# Side-chain replacements in an antibody Fv against ribonuclease 3

The target was the RNase III domain of ribonuclease 3 1 from *Nostoc* sp. (residues unprefixed): MYKLLMFRDDKLLRRALTHRSYVNENPEEGEHNERLEFLGDAILNFLSGEYLYRSHPDRGEDELTRRRSALVDEKQLAKFAIEVGLDFKMRLGKGAIRDGGYQNPNLLSSTFEAVIGAYYLDNN

The starting Fv (heavy chain H:, light chain L:, each numbered sequentially): VH: EVQLVQSGAEVKKPGSSVKVSCKASGGFGYDSFISWVRQAPGQGLEWMGVIMHGKVLINYAQKFQGRVTITADESTSTAYMELSSLRSEDTAVYYCARNENVGPYFDSWGQGTLVTVSS VL: NFMLTQPHSVSESPGKTVTISCTRSSGDSILPLLQWYQQRPGSAPTTVIYEVNKRPSGVPDRFSGSIDSSSNSASLTISGLKTEDEADYYCQSRGRSPFSLVFGGGTKLTVL

Predicted structure:
């Protein structure tokens, strides 16, 4: 977890931190983080599934599914985002900031997923 | 390079309030924030609070909650910290510090403002 | 919140290398957004390391930073010590609540 923000490609990390609202107000910025979020979502589901499968070999699929859902739910991911400092690092447009975006669990969790996706690509 | 210029030293009596200003040359910037940090004589640095994004986000350290008020005036690019109900323990150098938009670190520090609380 | 623990003082001879530790209290992992500040007597602090291991422009490369997950600590390393490095050094991280910050207690570096 603590190495999650240690990138070789700083532009990739910057993209992962950049919300659509920021790009809408700064068109020269380039790509926002939504494709990285898509990738990160898949990676987190895989890694959490693998962990639960190996750690609980005698548990049924219904219990493993419930546990995986709890590990990757929006509230949990938002807590992880705050722990690694994404509340300080998210790049949001002025409108999103005024709407409380830095404290929004949805934006925090989406940014965490995007950082996971970017971290995967930076280490591929 | 951004410069932070603070108001001058002050001498205050116990029970009064002090308001320290911090002017940012070149303005605040889109994602910048200003923190206030104090240092009592011979002591370490102590974070007091932060104001971010043109007053949208303000947070205070628990120790100062209820006594500190941090404000900003975007038209003058000046942040303010007011500490009320002053005690002798509040004698310290008060710093403003700025982060431009890359996380919880300070890229600029003001010169400091000595506030002395004595009878 | 948690505490960031630093040694009260360290000393070393000119030309040698010193390491200053910064350890987060409790069982929580050390955070990745960790900074180091230098403060000479009578002066405002200045940033010597940000985000664990990055140097601001103008800071000599003999200043370096690292994290050691096995000891749950961060370190500031100063090689080729000069007498001008004699100062107080503070680590700083984010706190547990949103938008909060925590400073370490500070370390006095003496260059003898």
């Amino acid at each position: 977890m603590y190495k999650l923000l240690m990138f070789r490609d700083d532009k990739l990390l910057r993209r992962a931190l950049t919300h659509r609202s920021y790009v809408n107000e700064n068109p020269e910025e380039g790509e926002h983080n939504e494709r990285l979020e898509f990738l990160g979502d898949a990676i987190l589901n895989f890694l959490s599934g693998e962990y639960l499968y190996r750690s609980h070999p005698d548990r049924g699929e219904d219990e493993l599914t419930r546990r995986r859902s709890a590990l990757v739910d929006e509230k949990q991911l938002a807590k992880f985002a705050i722990e690694v400092g994404l509340d300080f690092k998210m790049r949001l447009g002025k409108g999103a900031i005024r709407d409380g975006g830095y404290q929004n669990p949805n934006l925090l969790s989406s940014t965490f997923e995007a950082v996971i996706g970017a971290y995967y690509l930076d280490n591929n | 390079e951004v410069q932070l210029v603070q108001s001058g030293a002050e001498v205050k009596k116990p029970g009064s309030s002090v308001k320290v200003s911090c002017k940012a040359s070149g303005g605040f910037g889109y994602d910048s924030f200003i923190s206030w940090v104090r240092q009592a004589p011979g002591q370490g640095l102590e974070w007091m609070g932060v104001i971010m994004h043109g007053k949208v986000l303000i947070n205070y350290a628990q120790k100062f909650q209820g006594r500190v008020t941090i404000t900003a005036d975007e038209s003058t690019s000046t942040a303010y910290m007011e500490l009320s109900s002053l005690r002798s323990e509040d004698t310290a150098v008060y710093y403003c510090a700025r982060n431009e938009n890359v996380g919880p670190y300070f890229d600029s520090w003001g010169q400091g403002t000595l506030v002395t609380v004595s009878s | 919140n948690f505490m960031l623990t630093q040694p009260h003082s360290v000393s070393e001879s000119p030309g040698k290398t010193v390491t200053i530790s910064c350890t987060r209290s409790s069982g929580d992992s050390i955070l990745p957004l960790l900074q180091w500040y230098q403060q000479r007597p009578g002066s405002a602090p200045t940033t010597v390391i940000y985000e664990v291991n990055k140097r601001p422009s103008g800071v000599p490369d003999r200043f370096s930073g690292s994290i050691d997950s096995s000891s749950n600590s961060a370190s500031l390393t100063i090689s080729g010590l000069k007498t001008e490095d004699e100062a107080d050094y503070y680590c700083q991280s984010r706190g547990r609540s949103p938008f909060s910050l925590v400073f370490g207690g500070g370390t006095k570096l003496t260059v003898l």

All structures and outcomes here were computed, and none was measured.

## Candidate 1: H:Y30->K / L:S100->M

In CDR-H1, H:Y30 lay against Y22, G93 and K94 and hydrogen-bonded to the backbone of L92 and K94, while L:S100 in CDR-L3 grazed F88. The candidate was predicted to bind worse than its parent, the starting design, which was retained. No reliable pose emerged to explain why.

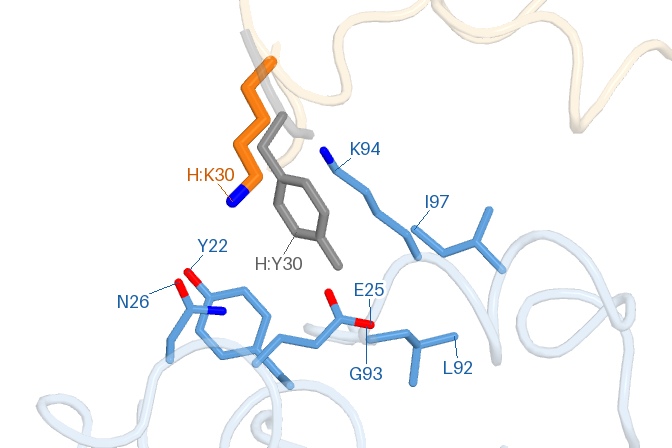
H:Y30->K near Y22, L92, G93 and K94, with the old side chain gray, the new one orange and target residues blue. These views use one predicted model apiece and draw its polar contacts as dashes; a bond that most other predictions lack is treated as absent in the text.

## Candidate 2: H:G103->Y / L:E51->I

H:G103 in CDR-H3 brushed F88 and K89, and L:E51 in CDR-L2 formed a salt bridge with K89. Predicted to bind worse, the pair was dropped. Its placement was uncertain, so crowding by tyrosine and loss of the charge pair remained only possible causes.

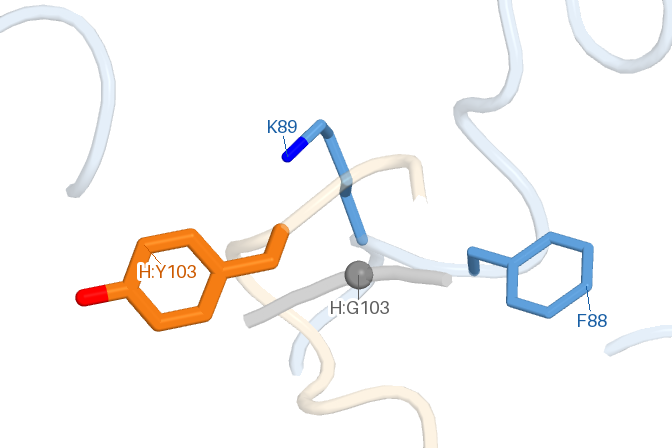
H:G103->Y beside F88 and K89.

## Candidate 3: H:V102->R

H:V102 in CDR-H3 hydrogen-bonded to K89 through its own backbone. With arginine, the Fv was predicted to bind better and became the parent. H:R102 kept that bond, packed against K89 and hydrogen-bonded to the M90 backbone, suggesting that a long polar side chain reached partners valine could not. The pose also shifted, bringing L:P98 against I82 and Q103 and breaking the hydrogen bonds of H:Y30.

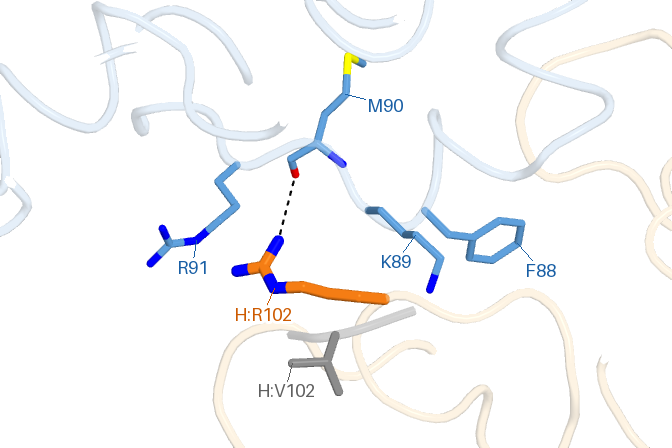
H:V102->R with F88, K89, M90 and R91.

## Candidate 4: H:M52->L / L:I30->G

H:M52 in CDR-H2 rested on Y102, whereas L:I30 in CDR-L1 had no stable target contact. This combination was predicted to bind worse and was discarded. Leucine touched both I97 and Y102 in a shifted pose. Glycine may have loosened CDR-L1, but the two effects were not separated.

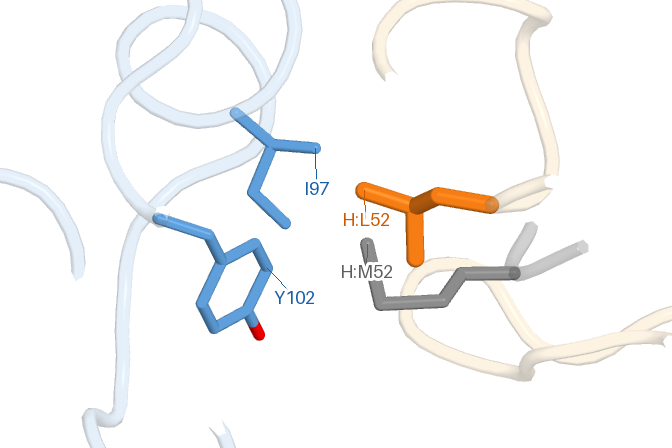
H:M52->L near I97 and Y102.

## Candidate 5: L:F99->L

L:F99 in CDR-L3 packed against D87, F88 and Y102, and its backbone hydrogen-bonded to D87. Predicted binding was essentially unchanged, so the parent stayed. Leucine preserved all these contacts, implying that they did not require an aromatic ring.

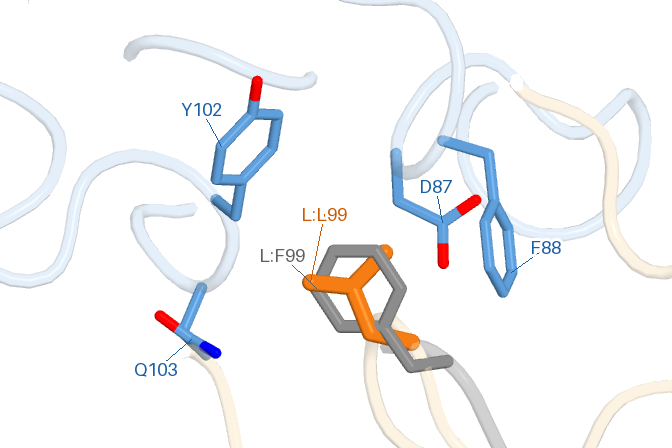
L:F99->L among D87, F88, Y102 and Q103.

## Candidate 6: L:R94->Y

L:R94 in CDR-L3 formed a salt bridge with D87, leaned on I82 and hydrogen-bonded to the I82 backbone. The tyrosine variant was predicted to bind far worse and was rejected. Its ring met only F88, the pose moved, and H:F33 and H:P104 lost their packing against F88. Losing the polar links to I82 and D87 probably removed an anchor.

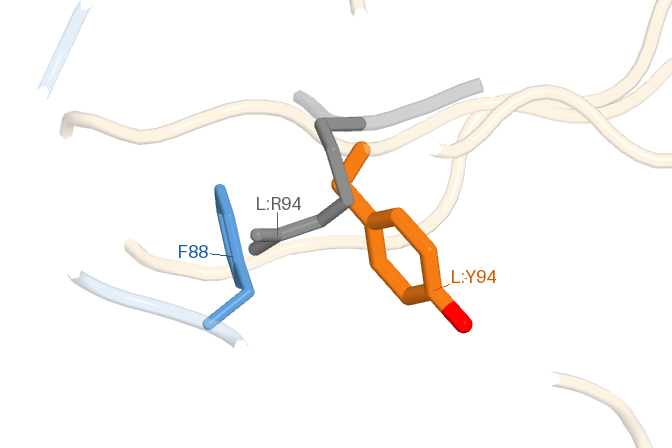
L:R94->Y near F88, with the old binder laid onto the new pose.

## Candidate 7: L:R94->H

The same arginine, bonded to I82 and D87, was next replaced by histidine. This candidate was predicted to bind about as well as the parent, which remained. Histidine hydrogen-bonded to D87 and the I82 backbone and packed against I82, D87 and F88. Keeping these polar partners apparently mattered more than keeping arginine itself.

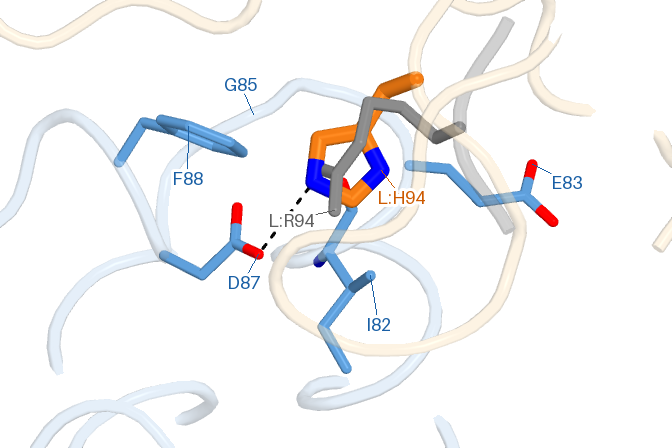
L:R94->H with I82, D87 and F88.

## Candidate 8: H:P104->W

H:P104 in CDR-H3 sat against F88. Tryptophan made predicted binding worse and was not kept. It touched G85 and K89 as well as F88, but the pose shifted. Accommodating its bulk, or losing proline's backbone rigidity, may have cost more than the added packing returned.

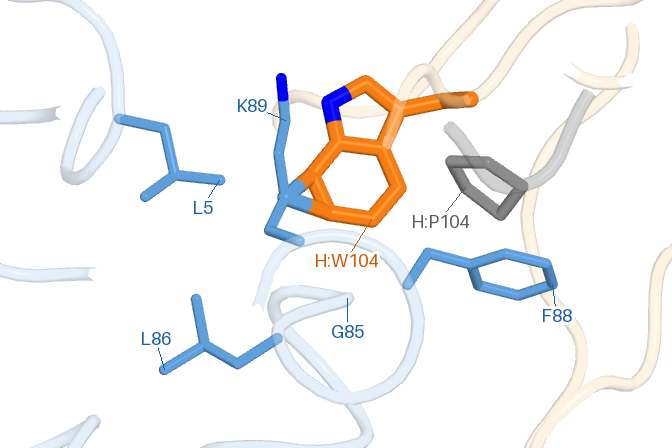
H:P104->W near G85, F88 and K89.

## Candidate 9: H:R102->W / H:P104->V

Within CDR-H3, H:R102 engaged K89 and the M90 backbone, and H:P104 contacted F88. The double replacement was predicted to bind worse, leaving the parent in place. In an altered pose, tryptophan lay against Y22 and R91 and kept the backbone bond to K89, while valine still met F88. The lost M90 bond or the missing proline could have been responsible.

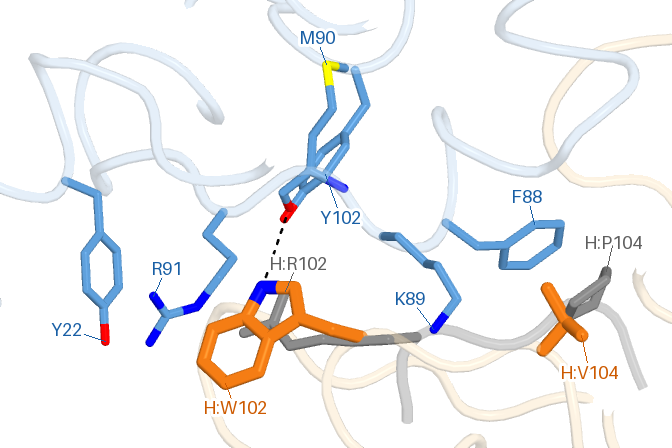
H:R102->W / H:P104->V with Y22, F88, K89, M90 and R91.

## Candidate 10: L:I30->V

L:I30 in CDR-L1, which made no persistent target contact, was shortened by one carbon. The resulting Fv was predicted to bind worse and was set aside. Valine had no steady partner either, so direct contacts offered no explanation. Isoleucine may have supported the loop internally, which would also fit the earlier glycine candidate.

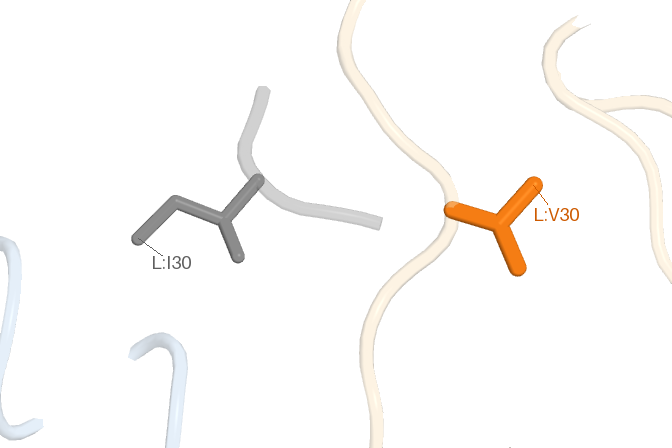
L:I30->V, with the old binder laid onto the new pose and no target residue close enough to draw.

## Candidate 11: H:V56->I

H:V56 in CDR-H2 leaned on R98. Isoleucine left predicted binding about the same and was not adopted. It touched K94 and I97 instead, apparently an even exchange of packing partners.

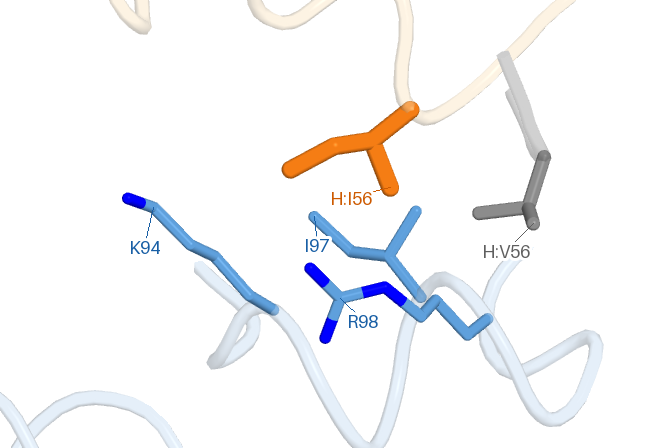
H:V56->I near K94, I97 and R98, with the old binder laid onto the new pose.

## Candidate 12: H:Y30->D

In the current parent, H:Y30 of CDR-H1 no longer held any steady target contact. The aspartate variant was predicted to bind better and took over as parent. Aspartate also lacked a stable partner, so contacts did not explain the gain. Its negative charge may have suited the basic region around R91 and K94 from a distance, consistent with the lysine candidate, although that carried a second replacement.

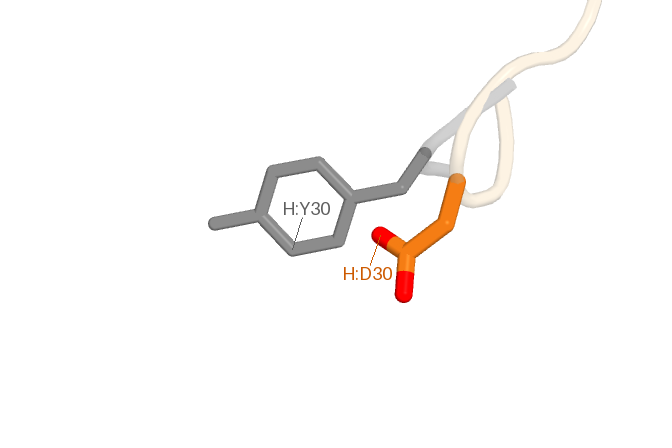
H:Y30->D, with the old binder laid onto the new pose and no target residue within drawing range.

## Candidate 13: L:S97->G

L:S97 in CDR-L3 only skimmed I82. With glycine there, the Fv was predicted to bind far worse, so serine stayed. Glycine skimmed I82 too, leaving the large loss unexplained by contacts. Added flexibility might have unsettled the loop carrying L:R94 and L:F99.

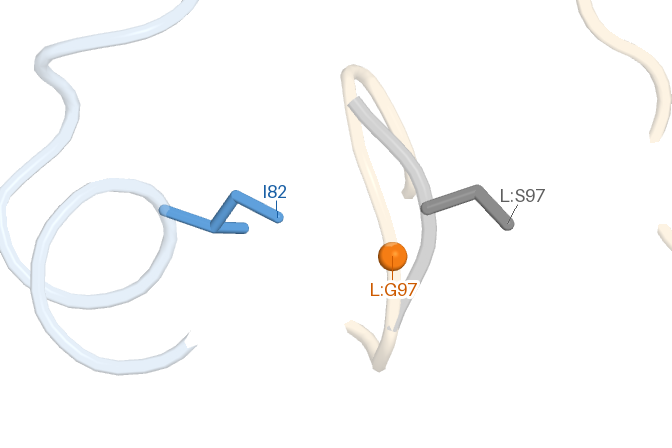
L:S97->G beside I82.

## Candidate 14: H:L57->T / L:F99->W

H:L57 in CDR-H2 rested on Y102, and L:F99 in CDR-L3 contacted D87, F88 and Y102. The pair was predicted to bind better and was carried forward. Tryptophan retained the backbone bond to D87 and the packing against F88 and Y102, and added a hydrogen bond to the D87 backbone, presumably through its indole NH. Threonine merely brushed I97, but neighbouring H:I58 now met Y102 and made a backbone hydrogen bond to Q103. Either replacement could have supplied the benefit.

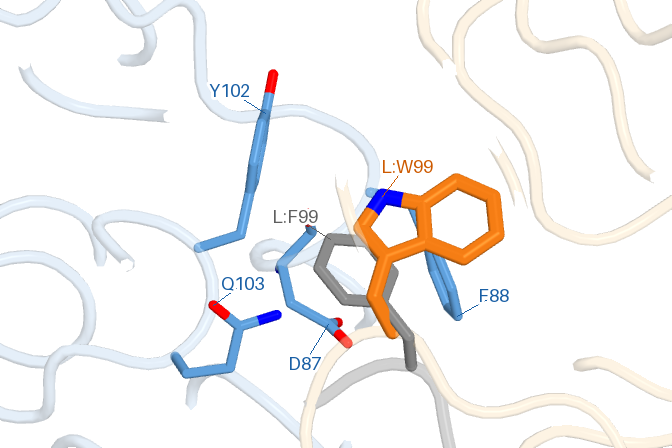
L:F99->W among D87, F88, Y102 and Q103.

## Candidate 15: H:G54->I

H:G54 in CDR-H2 made glancing contact with K94. Predicted binding became far worse with isoleucine, and the parent was retained. Isoleucine found no stable partner, while H:K55 lost K94, H:N101 lost its backbone bond to K89, and L:L101 left F88. The loop may have needed a backbone shape that glycine adopts more easily than a branched residue.

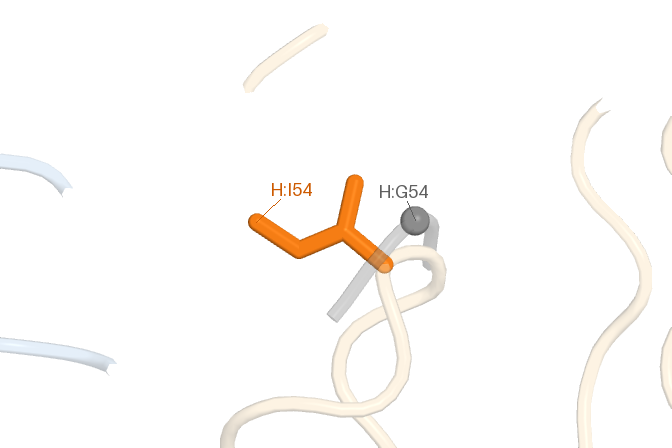
H:G54->I, with the old binder laid onto the new pose and no target residue near enough to show.

## Candidate 16: H:K55->S / L:L33->H

H:K55 in CDR-H2 lay against K94, and L:L33 in CDR-L1 against F88. This candidate was predicted to bind better and replaced the parent. Serine only grazed K94, while histidine hydrogen-bonded to the E83 backbone. Relief of repulsion between the lysines and the new bond were both plausible contributors, though neither replacement was tested alone.

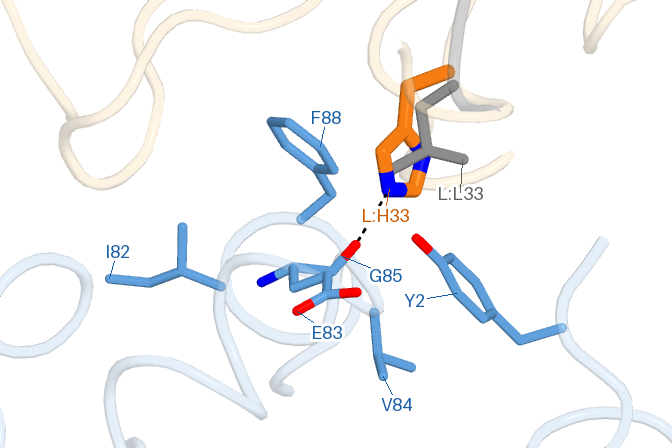
L:L33->H near E83, V84, G85 and F88.

## The final design

The best design combined H:Y30->D / H:K55->S / H:L57->T / H:V102->R / L:L33->H / L:F99->W. It was predicted to bind far better than the start, with a confidently modelled interface.

Its sequence: VH: EVQLVQSGAEVKKPGSSVKVSCKASGGFGDDSFISWVRQAPGQGLEWMGVIMHGSVTINYAQKFQGRVTITADESTSTAYMELSSLRSEDTAVYYCARNENRGPYFDSWGQGTLVTVSS VL: NFMLTQPHSVSESPGKTVTISCTRSSGDSILPHLQWYQQRPGSAPTTVIYEVNKRPSGVPDRFSGSIDSSSNSASLTISGLKTEDEADYYCQSRGRSPWSLVFGGGTKLTVL

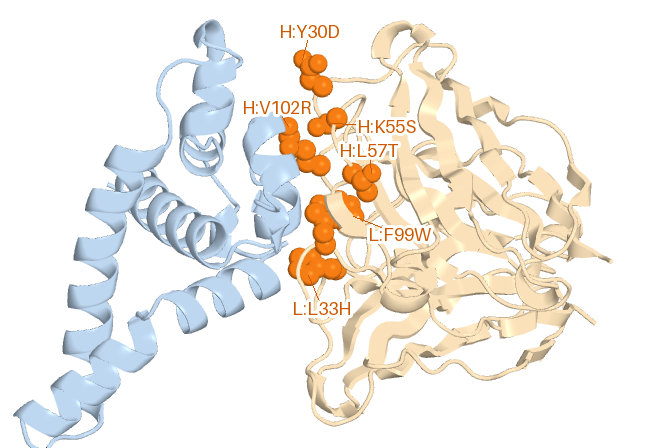
The final complex, with the target pale blue, the binder pale orange and side chains differing from the start as orange spheres.

## What the predictions favored for this target

The modelled interface centered on the target stretch from I82 to R91, together with Y102. The predictions favored side chains able to hydrogen-bond to the backbone there: arginine at H:102 for M90, and arginine or histidine at L:94 for I82, both of which also engaged D87. L:W99 and L:H33 followed this pattern, although each arrived with a second replacement.

Nonpolar packing complemented these bonds, with H:P104, L:W99 and L:L101 around F88, and H:M52, H:V56 and H:I58 along I97, R98 and Y102. Toward the basic region around K94, the predictions favored aspartate at H:30 and, less certainly, a neutral residue at H:55.

They disfavored tyrosine at L:94, tryptophan at H:104, and the replacements tried at H:G54, L:S97 and L:I30. Those last three residues had little or no target contact and probably mattered through loop shape.